User: How does this starting minibinder sit on its target, a Bacillus general stress protein?
Target: MNRAESIKIGEKSMTLKNLIELYRLCRSAQHQLYICTKKTMCKIKDLLELEMFRMSNREKECLIVIEGKEAETLIRKAKSIVYQTNVQ
Starting design: MRVLIKGYINGELENEFEQEVDEEEIRHSIAMQGFAFVHEDLDDPDSDIELPSLDDFELTEKPNGNLTAYVEVGDGRQSFEVEFIPLPQ

Predicted starting complex, target first:
């Protein structure tokens, strides 16, 4: 069973730039990205799925889930992306 | 396949919606749905409750084809259950 890690992000962090960077992070590491709200769970297989989520979403926050062998490492990188935290 | 998804906390219905799921991945899908349900609900920085991992969910298939994912957190203080109910297509 793969590992999964999550981070909840708010509306201000759900920018197109952040979502694309999250997708690219997961794709390059062969991890699966999911974006979940109280009304749906979107398995993000490509940029089309990402854009469909972005255009249809009306929730003020979502849960980002990263699934894969290195999920803990990738979720920390995802936090840096969405919160623009400098990493030493 | 289309399923009706019901989410329960301590046996009480909290949400309900329909979604397409891949029948060949349905057991993984319900486990992931359960994971997301718990993690979204229990995101409380003041809580020391350990959040479940994906493999902590108990999956059960009923004879009628309904599938459930169940977990208890906080040493039994809360139970979470997600149910997939297949819909006619």
């Amino acid at each position: 069973m793969n590992r999964a890690e999550s981070i909840k992000i708010g509306e201000k962090s759900m920018t197109l730039k952040n979502l694309i960077e999250l997708y690219r992070l997961c794709r390059s590491a062969q991890h699966q990205l999911y974006i979940c709200t109280k009304k749906t769970m979107c398995k993000i297989k490509d940029l089309l799925e990402l854009e469909m989520f972005r255009m249809s979403n009306r929730e003020k926050e979502c849960l980002i889930v990263i699934e894969g062998k290195e999920a803990e490492t990738l979720i920390r990188k995802a936090k840096s992306i969405v919160y623009q935290t400098n990493v030493q | 396949m289309r399923v009706l998804i019901k989410g329960y906390i301590n046996g009480e219905l909290e949400n309900e919606f329909e979604q397409e799921v891949d029948e060949e991945e349905i057991r993984h899908s319900i486990a992931m749905q359960g994971f997301a349900f718990v993690h979204e609900d229990l995101d409380d920085p003041d809580s020391d409750i350990e959040l479940p991992s994906l493999d902590d969910f108990e999956l059960t298939e009923k004879p009628n084809g309904n599938l459930t994912a169940y977990v208890e957190v906080g040493d039994g203080r809360q139970s979470f259950e997600v149910e997939f109910i297949p819909l006619p297509q």

Expert: All structures and binding effects here are computed predictions, with no experimental measurements behind them. The binder lays its first helix across the target's strands. Along that helix, Met32 rests on target Tyr34, Met41, Val65 and Glu67, Phe35 covers target Ala4, Glu5, Ser6 and Val65, and Ala36 meets target Cys36. Binder His28 and His39 hydrogen-bond to target Glu67 and Ser6, respectively. This design is the first template, the best so far, against which each mutant is compared.

User: What happens with binder phenylalanine 35 to asparagine and leucine 54 to glutamine?

Expert: Computed binding goes down sharply, and the model cannot place the binder reliably. Phe35 and the loop residue Leu54 both lie against target Ala4 in the template. Making them polar probably removes hydrophobic cover, though their effects cannot be separated here.

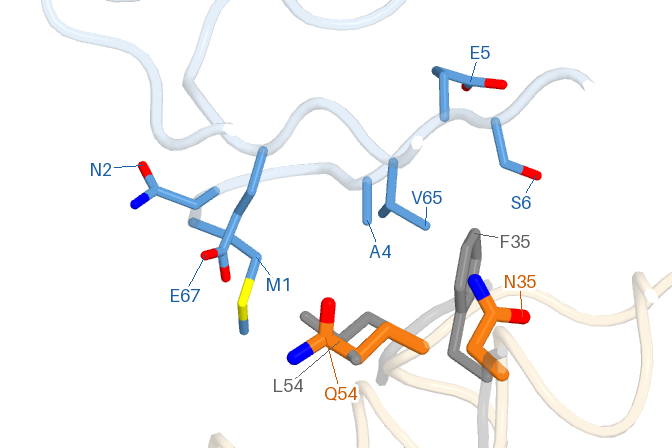
Phenylalanine 35 to asparagine and leucine 54 to glutamine near target Ala4, Ser6 and Val65, with old side chains gray, new ones orange and target residues blue. Here and below, any dashes link polar atoms that lie close in one sampled model; the text follows the consensus of the predictions, so the two can differ.

User: And phenylalanine 35 to aspartate alone?

Expert: This mutant is far less likely to bind, by the model, and again has no dependable placement. A short, charged side chain presumably cannot replace the ring over target Ala4 and Val65.

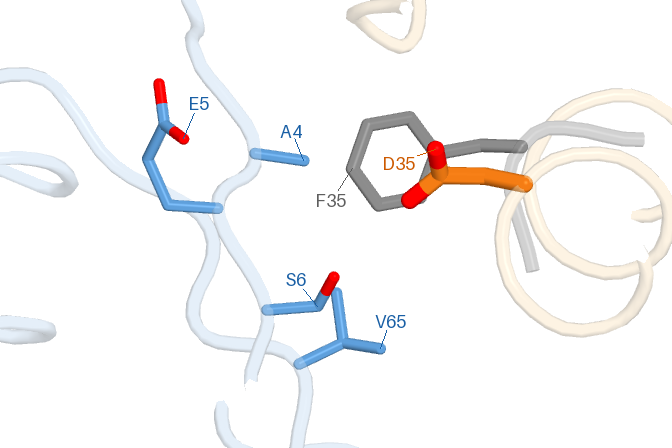
Phenylalanine 35 to aspartate, with target Ala4, Glu5, Ser6 and Val65.

User: What about aspartate 43 to glutamate with leucine 54 to asparagine, both in loops?

Expert: Computed binding stays about level. Where Asp43 simply touches target Lys8, Glu43 adds hydrogen bonds to target Ser6 and Lys8 and contact with Ile7. Asn54 stays against target Ala4 and bonds to the backbone there and at Asn2. Binder Gln19 loses its bond to target Thr40. The new polar contacts bring no net gain, perhaps because these groups bond equally well to water.

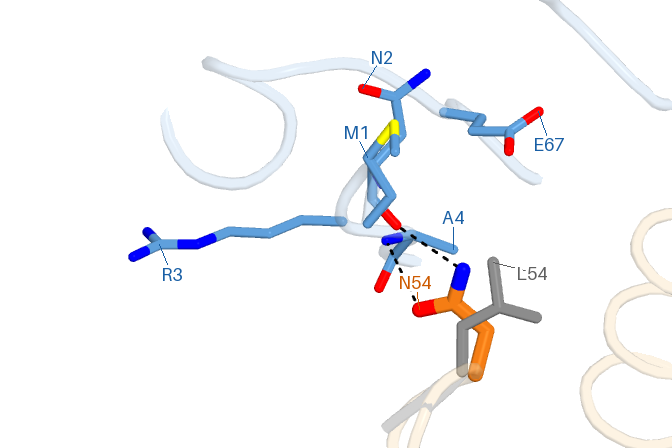
Leucine 54 to asparagine, with target Asn2, Ala4 and Glu67.

User: How does phenylalanine 35 to glutamate with aspartate 55 to serine fare?

Expert: Computed binding goes down steeply, with no trustworthy bound arrangement. Binder Asp55 only grazes target Met1, so the likelier cause is another acid replacing the Phe35 ring.

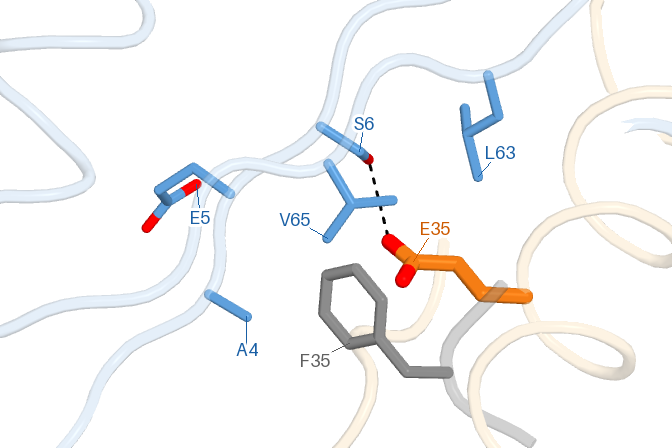
Phenylalanine 35 to glutamate, with target Ala4, Ser6 and Val65.

User: And phenylalanine 35 to arginine?

Expert: By the model, it is much less likely to bind. Arg35 touches target Ala4 and hydrogen-bonds to its backbone and to Ser6, but loses the ring's contacts with Glu5 and Val65. Hydrogen bonds apparently cannot make up for that broad nonpolar cover.

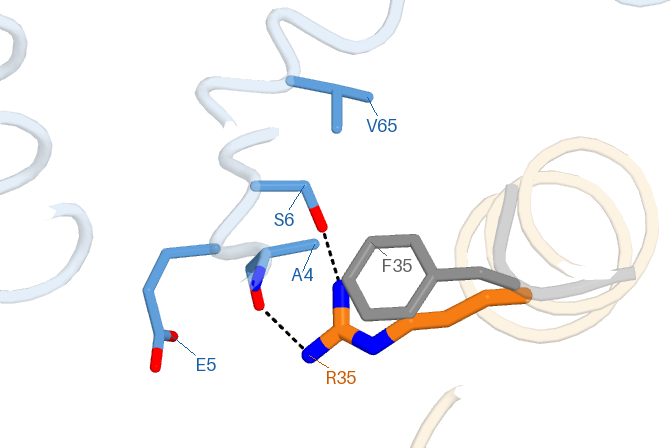
Phenylalanine 35 to arginine, with target Ala4, Ser6 and Val65.

User: What does glutamate 23 to lysine do?

Expert: Computed binding is essentially unchanged. Neither side chain at this loop position keeps contact with the target, which probably explains why reversing the charge matters so little.

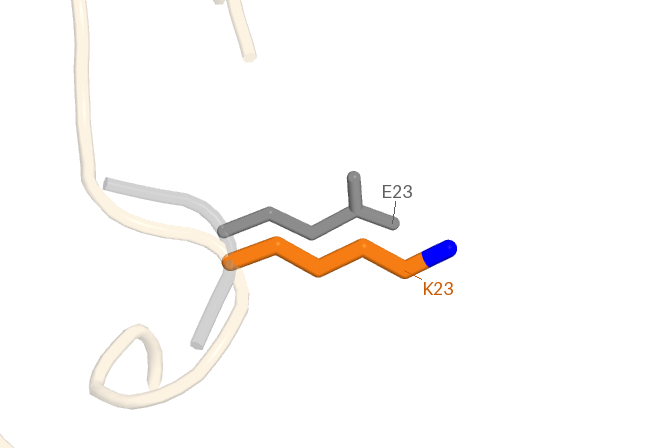
Glutamate 23 to lysine, with no target residue near enough to draw.

User: And aspartate 43 to leucine?

Expert: This mutant is more likely to bind, by the model, and becomes the template. Leu43 keeps the contact with target Lys8 and adds packing against Ile7 and a backbone hydrogen bond with Lys8, although binder Gln19 loses its bond to target Thr40. Glu43 reaches the same residues without a gain, so leucine's nonpolar surface may be what helps.

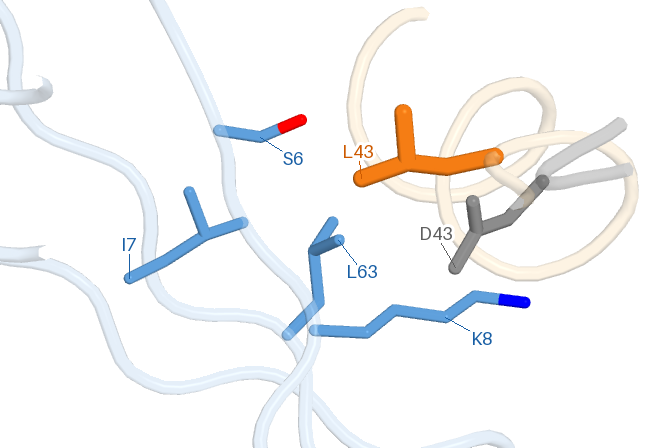
Aspartate 43 to leucine, with target Ser6, Ile7, Lys8 and Leu63.

User: What about alanine 36 to aspartate?

Expert: Computed binding goes down a long way. Asp36 touches target Cys36 just as alanine does, so the contacts alone do not explain it. Plausibly, this spot under the helix has little room and no partner for a charge.

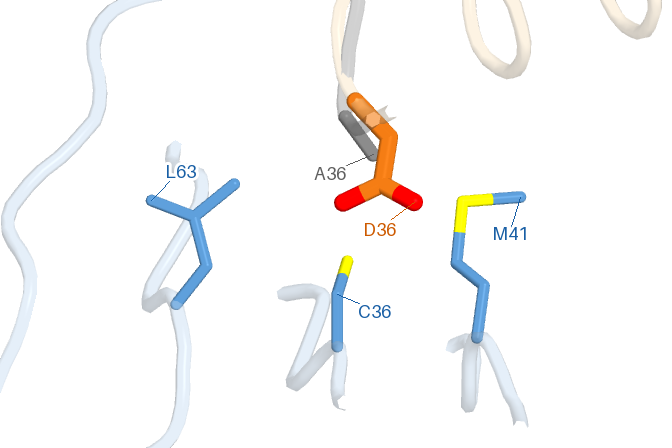
Alanine 36 to aspartate, with target Cys36, Met41 and Leu63.

User: What comes of phenylalanine 17 to tyrosine with histidine 39 to tyrosine?

Expert: The pair is far less likely to bind, by the model. On the binder's second strand, Tyr17 keeps the contact with target Lys39 and adds Thr40. On the helix, Tyr39 still meets target Leu63 but loses histidine's packing and hydrogen bond at Ser6. That loss is the likelier cause, though it is not isolated.

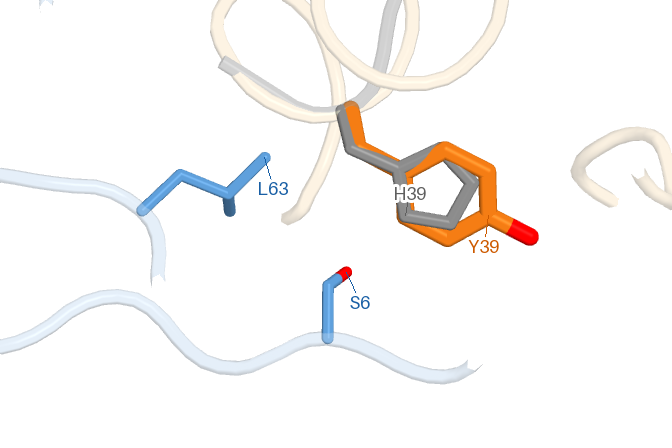
Histidine 39 to tyrosine, with target Ser6 and Leu63.

User: And glutamine 33 to isoleucine with alanine 36 to valine?

Expert: Computed binding goes down heavily. Ile33 touches target Met41 as glutamine does, and Val36 adds target Leu63 to its Cys36 contact, so lost contacts are not the explanation. Valine may crowd the site, and both new residues branch near the backbone, which suits a helix poorly. Either could be responsible.

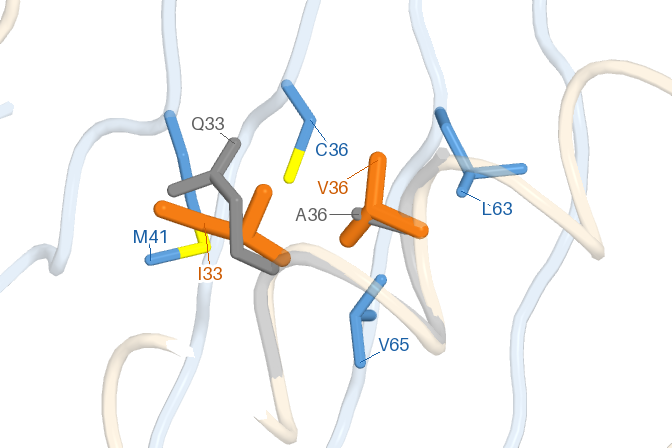
Alanine 36 to valine and glutamine 33 to isoleucine, with target Cys36, Met41 and Leu63.

User: What about proline 45 to serine with serine 47 to glutamate?

Expert: The mutant is about as likely to bind as the template, by the model. Neither loop position has lasting contact with the target, before or after.

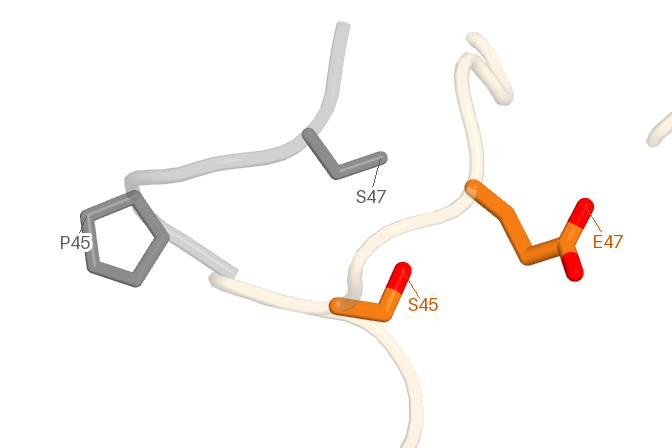
Proline 45 to serine and serine 47 to glutamate, with the old binder overlaid on the new pose and no target residue near enough to draw.

User: How about glutamate 14 to aspartate with glutamate 40 to methionine?

Expert: Computed binding goes up, and this mutant becomes the template. Strand position 14 stays clear of the target. On the helix, Glu40 touches target Lys38 but sits near the like-charged target Glu61. Met40 keeps the backbone hydrogen bond with target Lys8 and lies against Leu63 instead, while binder Met32 regains contact with target Val65. Trading repulsion for hydrophobic packing probably explains the gain, though neither substitution appears alone.

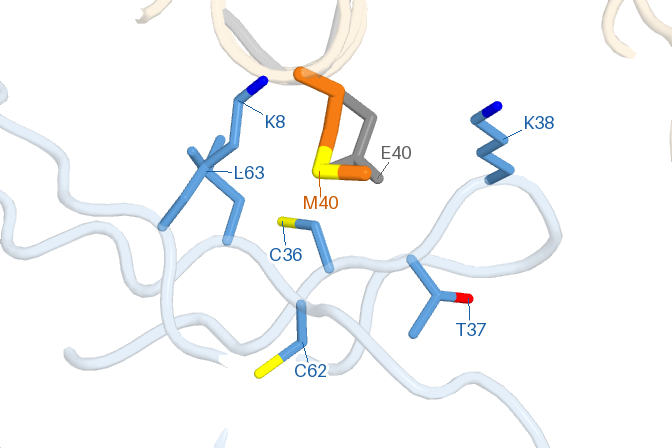
Glutamate 40 to methionine, with target Lys8, Lys38 and Leu63.

User: And phenylalanine 17 to tyrosine with leucine 43 to aspartate?

Expert: Computed binding barely moves, so the template stands. Tyr17 meets target Lys39 and Thr40, as Phe17 now does. Asp43 keeps its contacts with target Lys8 but gives up Ile7. Leucine's advantage may depend on context, or tyrosine may offset its loss. This also points to the His39 substitution as the trouble in the earlier tyrosine pair.

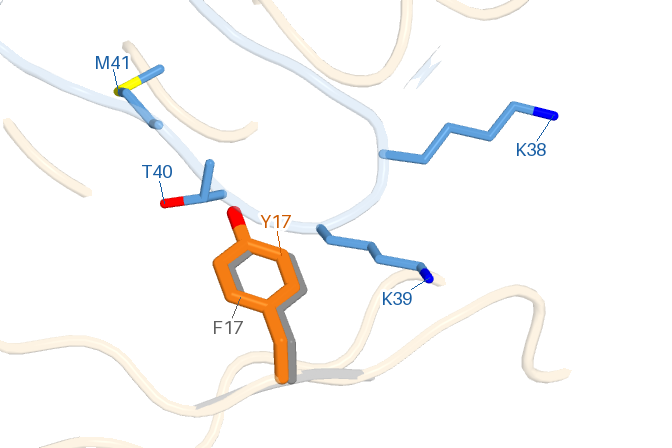
Phenylalanine 17 to tyrosine, with target Lys39 and Thr40.

User: What does histidine 28 to tyrosine do?

Expert: The model makes it less likely to bind. Tyr28 keeps the hydrogen bond to target Glu67 and also presses against that residue, but binder Met32 loses touch with target Val65. The larger ring may nudge the helix, though that contact also disappears in the previous mutant without a penalty.

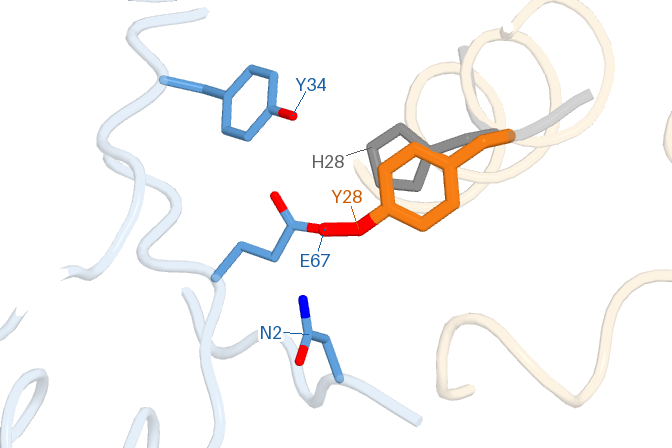
Histidine 28 to tyrosine, with target Tyr34 and Glu67.

User: And phenylalanine 17 to leucine with leucine 54 to aspartate?

Expert: Computed binding goes down markedly. Leu17 only brushes the target's Lys38 to Thr40 stretch, where the ring sits firmly. Asp54 still touches target Ala4 but brings negative charge near Glu67. Binder Gln19 and Met32 also lose packing against target Met41 and Val65, respectively. Both substitutions could contribute.

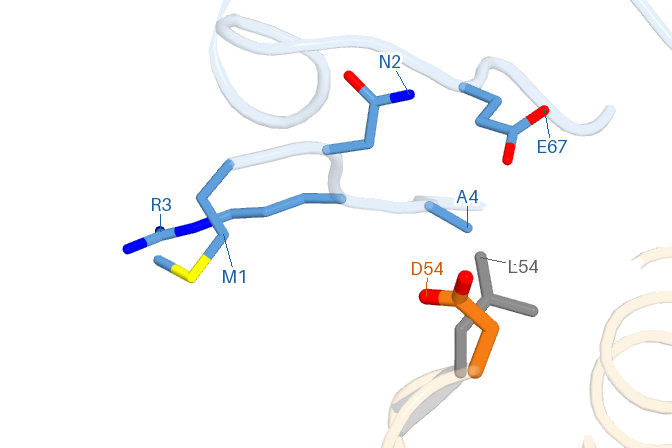
Leucine 54 to aspartate, with target Ala4 and Glu67.

User: What about aspartate 55 to tryptophan?

Expert: Computed binding holds steady. Trp55 turns a glancing contact with target Met1 into packing and hydrogen-bonds to the backbone of target Asn2. A chain end is often mobile, which may make it a poor anchor.

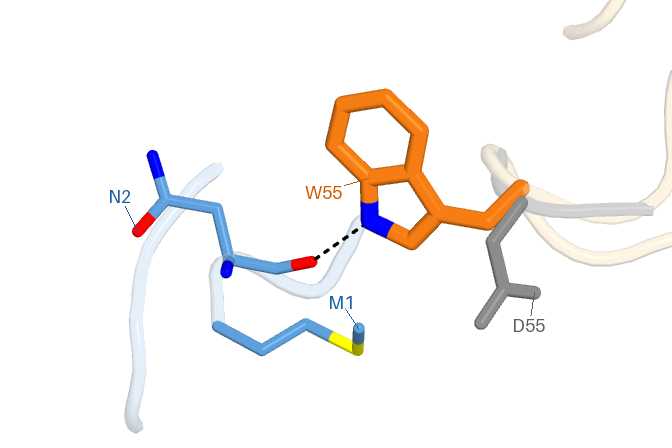
Aspartate 55 to tryptophan, with target Met1 and Asn2.

User: And methionine 32 to isoleucine?

Expert: By the model, it is roughly as likely to bind as the template. Ile32 keeps target Tyr34 and Met41 but no longer reaches Val65 or Glu67, while binder Phe17 gains contact with target Lys38. A shorter hydrophobic side chain seems sufficient here.

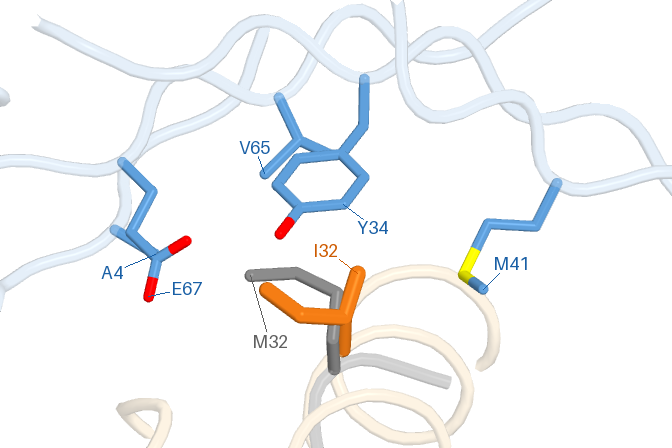
Methionine 32 to isoleucine, with target Tyr34, Met41, Val65 and Glu67.

User: Which design is best overall?

Expert: It is the template carrying glutamate 14 to aspartate, glutamate 40 to methionine and aspartate 43 to leucine. By the model, it is far more likely to bind than the starting design, and its interface is predicted with confidence.
Final design: MRVLIKGYINGELDNEFEQEVDEEEIRHSIAMQGFAFVHMDLLDPDSDIELPSLDDFELTEKPNGNLTAYVEVGDGRQSFEVEFIPLPQ

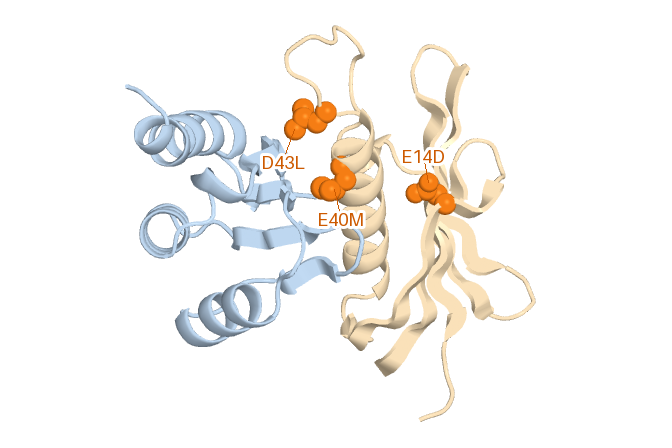
The final complex, with the target pale blue, the binder pale orange and side chains that differ from the start as orange spheres.

User: What does this target want from a binder?

Expert: The predictions favor a helix presenting a largely nonpolar face to the target's strands. They support Phe35 over target Ala4 and Val65, a small Ala36 against target Cys36, and methionine or isoleucine at 32 against target Tyr34 and Met41. Histidine is preferred over tyrosine at 28, facing target Glu67, and probably at 39, facing target Ser6.

Around that core, they favor Met40 on target Leu63, Leu43 by target Ile7 in at least some contexts, and probably an aromatic ring at 17 against target Lys39 and Thr40. Binder Gln19 bonds to target Thr40 and Met41, and binder Glu25 forms a salt bridge with target Lys43, but neither is substituted, so their importance is unknown.

The predictions argue against polar or charged residues at 35 and aspartate at 36 and, less certainly, against branched residues at 33 and 36 or acids at 40 and 54, near the target's glutamates. Substitutions in distant loops and extra contacts with the target's first residues offer little computed benefit.